Designing a nanobody against a bacterial transposase

A protein surface that mixes oily side chains, charged groups and exposed backbone poses a chemical problem. A binder gains by burying the oily parts, but pays for any polar group it takes out of water and leaves without a partner. Here the surface belongs to a bacterial transposase, possibly a single domain of it, and the binder is a nanobody. All structures and outcomes below are computed, and none has been checked by experiment.

Target sequence: MLSFTGALKVYAAMEPQDMRKSFNGLAAVVQEHLGGDPYQGALYLFTNKRRNRLKILFWDGTGLWVAAKRLEQGCFSWPQPSRSGQKRLSLTPEALALLTDGVDLKGAKMRPWYERE

Starting nanobody: EVKLVESGGGLVQPGGSLRLSCAASGSTSRMILMGWYRQTPGKQRDLVADITPGGGTYYGDSVKGRFTISRDNTKNTVYLQMNSLKPEDTAVYYCYGLSVSSNSYWGQGTQVTVSS

Residues are numbered sequentially along each chain, rather than by an antibody scheme. Mutations are always in the binder, either in its CDR loops or in the framework that supports them. The starting nanobody, which has no reliable predicted position on the target, is the first running best.

Does a design with S101R and S102Y in CDR3 bind better or worse than the running best? Prediction: worse. Two small serines give way to a long cation and an aromatic ring. Neither version docks convincingly, so no contact explains the drop, and both serines stay.

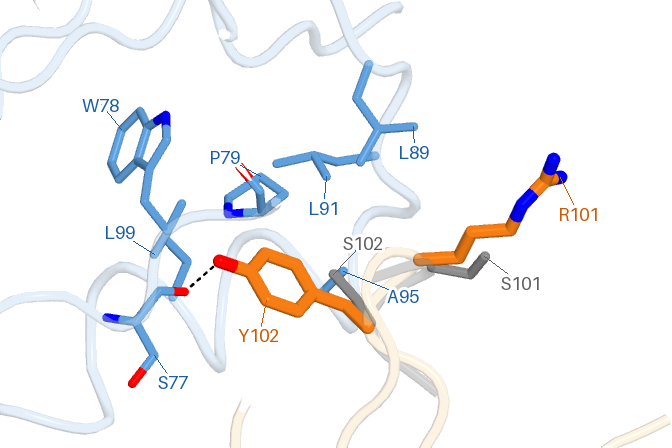
S101R and S102Y near target W78, L89 and L99, with the old binder laid onto the new pose, old side chains in gray, new ones in orange and target residues in blue. Each close-up shows one of several predicted models, with close polar atoms joined by dashes; some don't hold up in repeat predictions, and the text doesn't count them.

Suppose I32K in CDR1 and P53S and Y58F in CDR2 are introduced together. What happens to binding? Prediction: it probably weakens. The set adds a charge, frees a proline-constrained backbone and removes a hydroxyl. With the placement still uncertain, the cause is unclear, and none is kept.

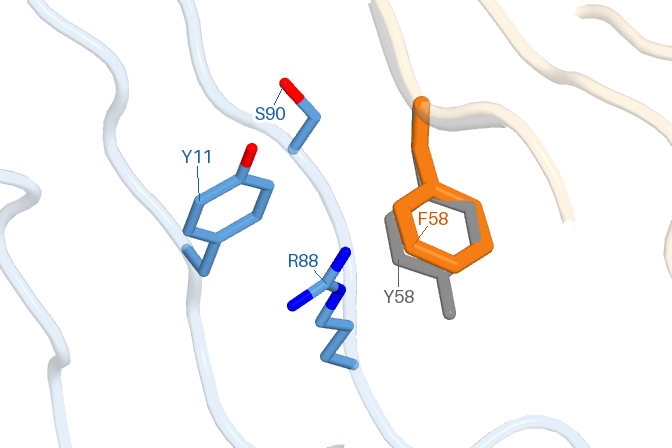
Y58F near target Y11, R88 and S90, with the old binder laid onto the new pose.

Does D50Y in CDR2 raise, lower or preserve binding? Prediction: it roughly preserves it. The aspartate has no dependable contacts to compare, whereas the tyrosine rests against target L8. A ring suits a leucine neighbor, but this contact brings no clear gain, so D50 remains.

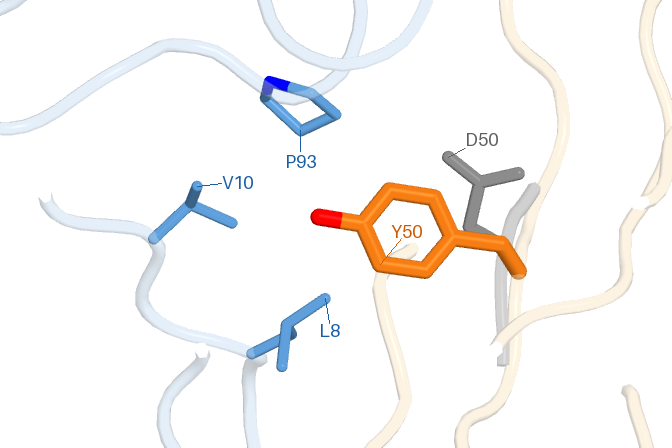
D50Y with target L8, V10 and P93.

Would G56Y and Y59R in CDR2, plus L98F in CDR3, make a better or worse binder? Prediction: worse; binding drops. The design adds two rings and trades another for a positive charge, yet finds no settled position. Contacts cannot account for the loss, and the starting sequence stands.

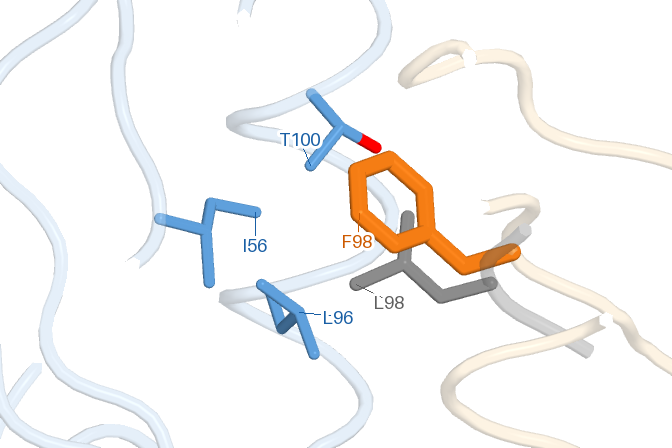
L98F with target I56, L96 and T100.

Suppose the binder carries I32P and Y58Q. How does binding respond? Prediction: it likely weakens. Proline restricts the CDR1 backbone, and glutamine replaces a CDR2 ring with a polar amide. The docking is again too uncertain to supply a reason, and both are dropped.

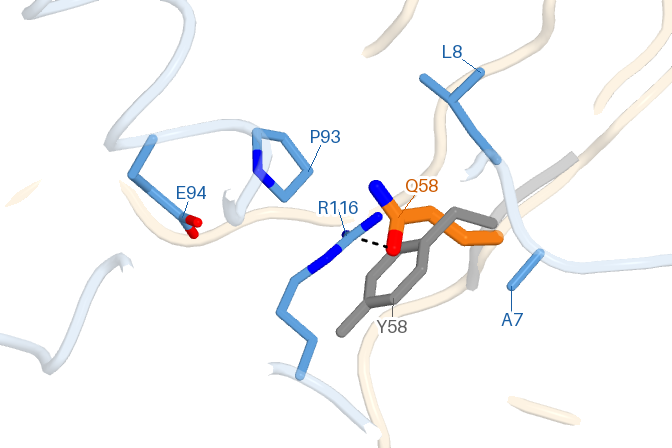
Y58Q with target A7, L8, P93 and E94.

Does Y58K alone raise, lower or preserve binding? Prediction: it lowers it. This time the loss belongs to a single mutation, a flexible cation in place of a CDR2 ring. There is still no trustworthy interface to explain it, and Y58 stays.

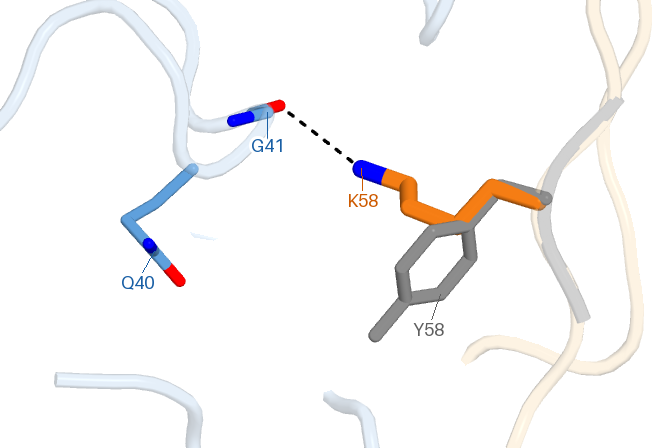
Y58K near target Q40 and G41, with the old binder laid onto the new pose.

With Y96D and S102V in CDR3, is binding better or worse? Prediction: better, and the nanobody now takes up a defined position. V102 nestles among target I56, A67, A68, K69 and T100, while D96 makes no consistent contact. Valine's branched hydrocarbon suits this largely nonpolar niche, which suggests that it drives the gain, though the pair is not separated. This design becomes the running best.

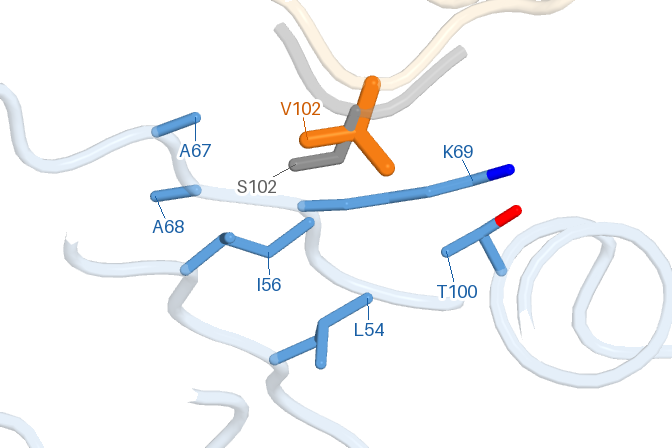
S102V with target I56, A67, A68, K69 and T100.

Suppose L33Y in CDR1 joins G54Y and G56F in CDR2. What follows for binding? Prediction: it weakens sharply. In the running best, L33 grazes target L8 and L96, G54 brushes target D60, and G56 lies lightly against target G6 and L8. With three rings in their place, the defined pose disappears. Crowding is plausible, but no one ring can be blamed, and all are discarded.

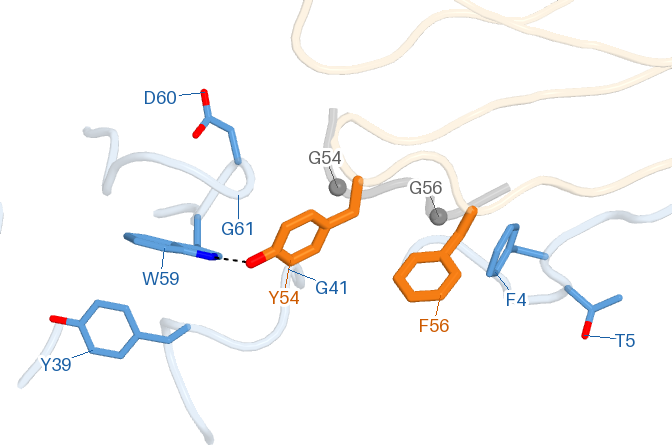
G54Y and G56F with target F4, T5, G41 and D60.

Do Y58F and V102S together raise, lower or preserve binding? Prediction: they lower it greatly. Y58 sits against target L8 and P93, and V102 fills the niche by target I56 and A67. After the mutations, the model cannot place the binder reliably. Losing valine's hydrophobic bulk seems a likelier cause than losing tyrosine's hydroxyl, but both change at once. Y58 and V102 are retained.

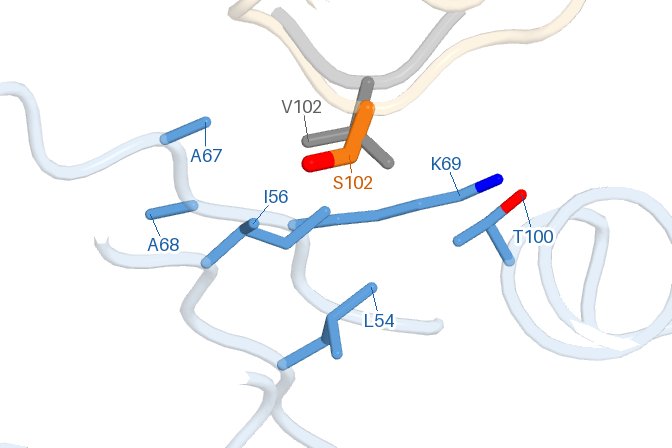
V102S with target L54, I56, A67 and K69.

Is a design with G56I, D96Y and S101E a better or worse binder than the running best? Prediction: better; binding improves. In CDR2, I56 lies against target L8 and G41, where glycine offers only glancing contact. In CDR3, the restored Y96 meets target A97, while E101 just reaches target K69 as well as the A68 that serine skims.

Nearby, binder V100 gains a backbone hydrogen bond with target A68, and binder L98 and V102 reach target L96 and L54, respectively. Some contacts go, including binder T57's backbone bond to target G6 and binder Y58's contact with target L8. Fuller nonpolar contact may outweigh these losses, but the credit is shared. All three mutations carry forward.

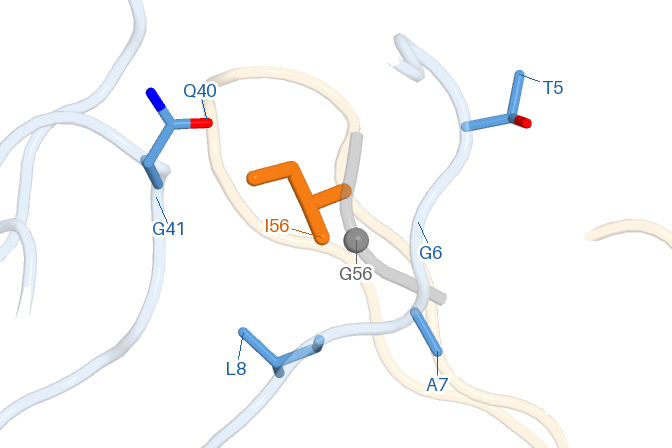
G56I with target G6, L8, Q40 and G41.

Suppose P53I is introduced into CDR2. What happens to binding? Prediction: it likely improves. Proline and isoleucine both lie against target F58 and W65, so the larger side chain may simply fit those rings better, or the loop may benefit from a freer backbone. Binder V100 also gains contact with target A67, although binder L98 leaves target L96 and binder S104 loses a hydrogen bond to target T100. I53 joins the running best.

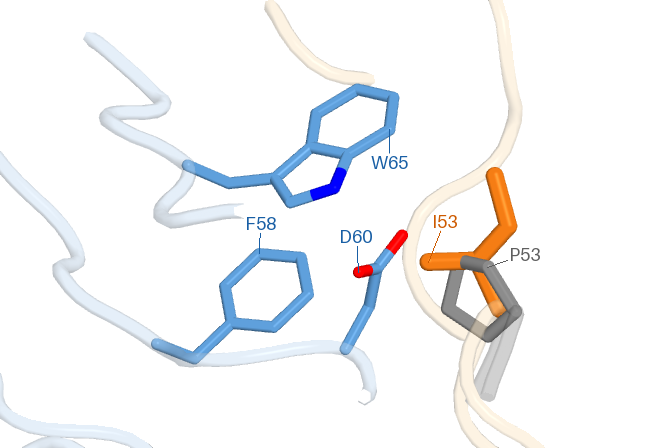
P53I with target F58, D60 and W65.

Does V102W raise, lower or preserve binding? Prediction: it lowers it drastically. V102 is enclosed by target L54, I56, A67, A68, K69 and T100, and its backbone hydrogen-bonds to that lysine. With tryptophan, no credible pose survives. The niche appears too tight for a double ring, however hydrophobic, so valine stays.

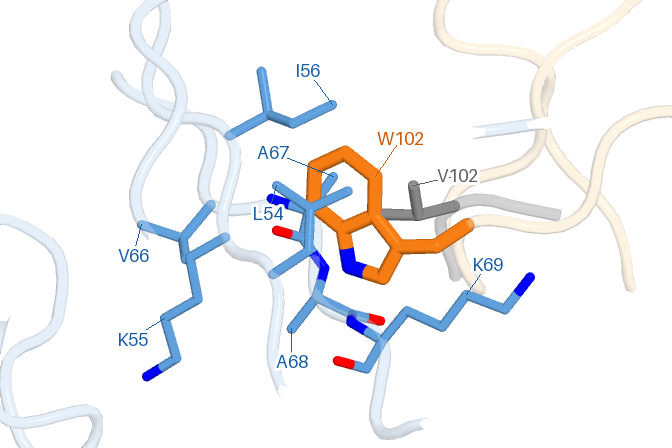
V102W with target L54, I56, A67 and K69, the variant laid onto the earlier design's pose.

Would S104R in CDR3 bind better or worse than the running best? Prediction: far worse. Serine hydrogen-bonds to target D101, whereas arginine forms a salt bridge with target E94 in a shifted pose. Binder L33 and D50 pick up contacts around target G6, A7 and L8, but binder I32 leaves target W65, and framework L47 leaves target P93 and E94. The new ion pair apparently cannot repay that disruption, and S104 is kept.

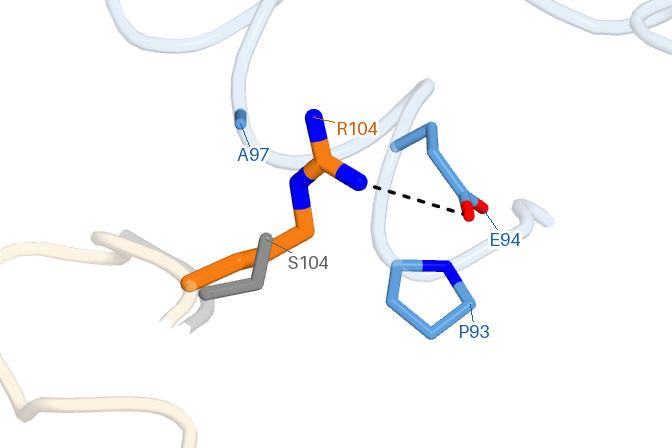
S104R with target P93, E94 and A97, the old binder laid onto the new pose.

Suppose I56M and Y58I are made together in CDR2. How does binding change? Prediction: it probably improves. M56 keeps isoleucine's contacts with target F4, L8 and G41 and adds target G6. I58 keeps tyrosine's contact with target P93 and also reaches target L8. Framework Y37 now touches target E94 and hydrogen-bonds to the backbone of target P93. A flexible methionine and a compact isoleucine may let the surfaces settle closer, though their separate contributions are unknown. Both enter the running best.

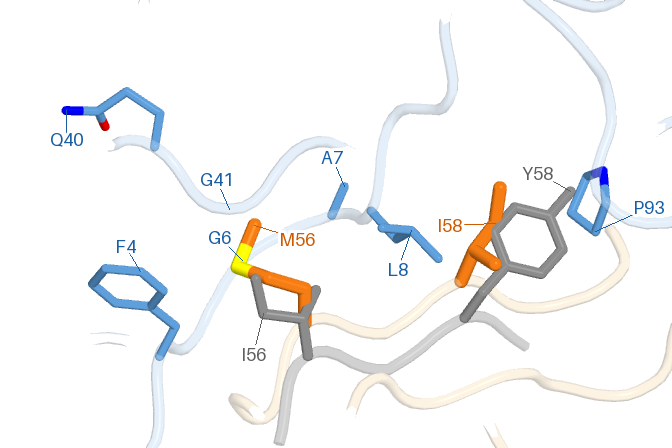
I56M and Y58I with target F4, G6, L8, G41 and P93.

Do Y96L and L98F in CDR3 raise, lower or preserve binding? Prediction: they lower it by a wide margin. Y96 touches target A97 and hydrogen-bonds to target T100, while leucine there has no steady partner. F98 extends L98's contact with target T100 to target I56 and L96. However, binder I32 loses target W65 and binder Y37 loses its hydrogen bond. The larger ring may unseat the binder, or the missing tyrosine may matter; the pair leaves this open. Neither is kept.

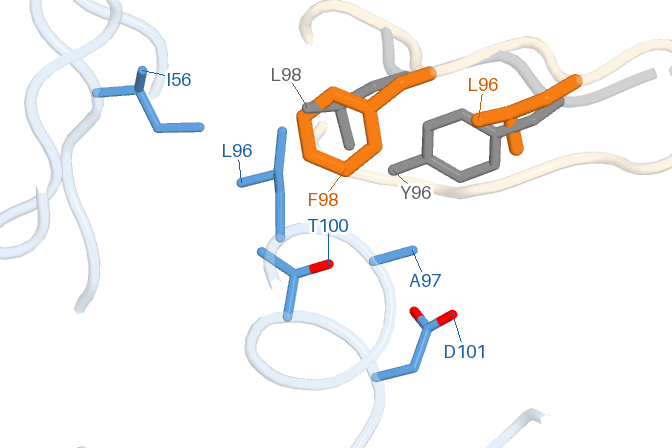
Y96L and L98F with target I56, L96, A97 and T100.

With G54F in CDR2 and Y96S in CDR3, is binding better or worse? Prediction: neither, it is about the same. F54 spreads across target F4, G41, F58 and D60, replacing glycine's backbone hydrogen bond with target F4. S96 gives up tyrosine's contacts, binder I53 loses target W65, and binder S104 rests against target D101. Gains and losses may cancel, so position 54 can evidently hold a ring and Y96 is not indispensable. The running best is unchanged.

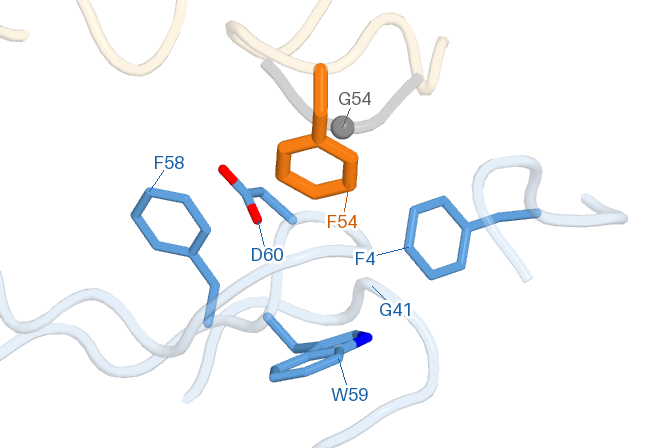
G54F with target F4, G41, F58 and D60.

The best design overall carries P53I, G56M, Y58I, S101E and S102V, with Y96 back as it began. It is predicted to bind far better than the start, through an interface modelled with confidence.

Final nanobody: EVKLVESGGGLVQPGGSLRLSCAASGSTSRMILMGWYRQTPGKQRDLVADITIGGMTIYGDSVKGRFTISRDNTKNTVYLQMNSLKPEDTAVYYCYGLSVEVNSYWGQGTQVTVSS

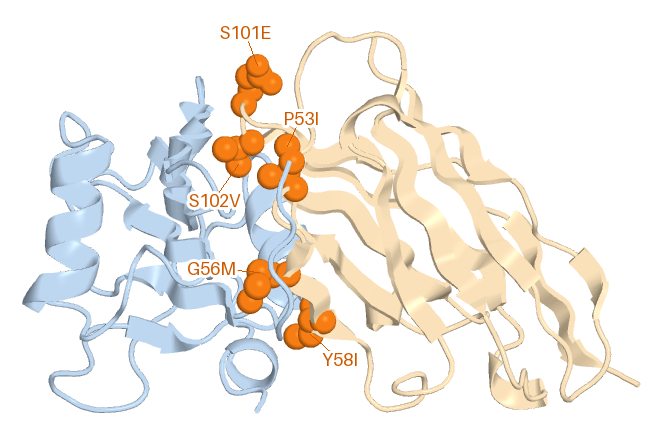
The final complex, with the target in pale blue, the binder in pale orange and side chains that differ from the start as orange spheres.

For this target, the predictions favor well-fitted aliphatic side chains. Binder position 102 suits a small, branched hydrophobe, valine, in the niche lined by target L54, I56 and A67. Isoleucine at binder 53 works beside binder I32 against target F58 and W65. Methionine at binder 56 and isoleucine at 58 together cover target F4, L8 and P93.

Hydrogen bonds complete the modelled interface. The backbones of binder G54, T57 and V100 pair with target backbone, while binder Y37 bonds to target P93, binder Y96 to target T100, and binder S104 and W106 to target D101.

The predictions argue against tryptophan at binder 102 and arginine at 104. They also suggest caution with serine at 102 and rings at 56 or 98, although those changes appear only alongside others. An extra contact or salt bridge is favored only when the rest of the interface can stay well seated.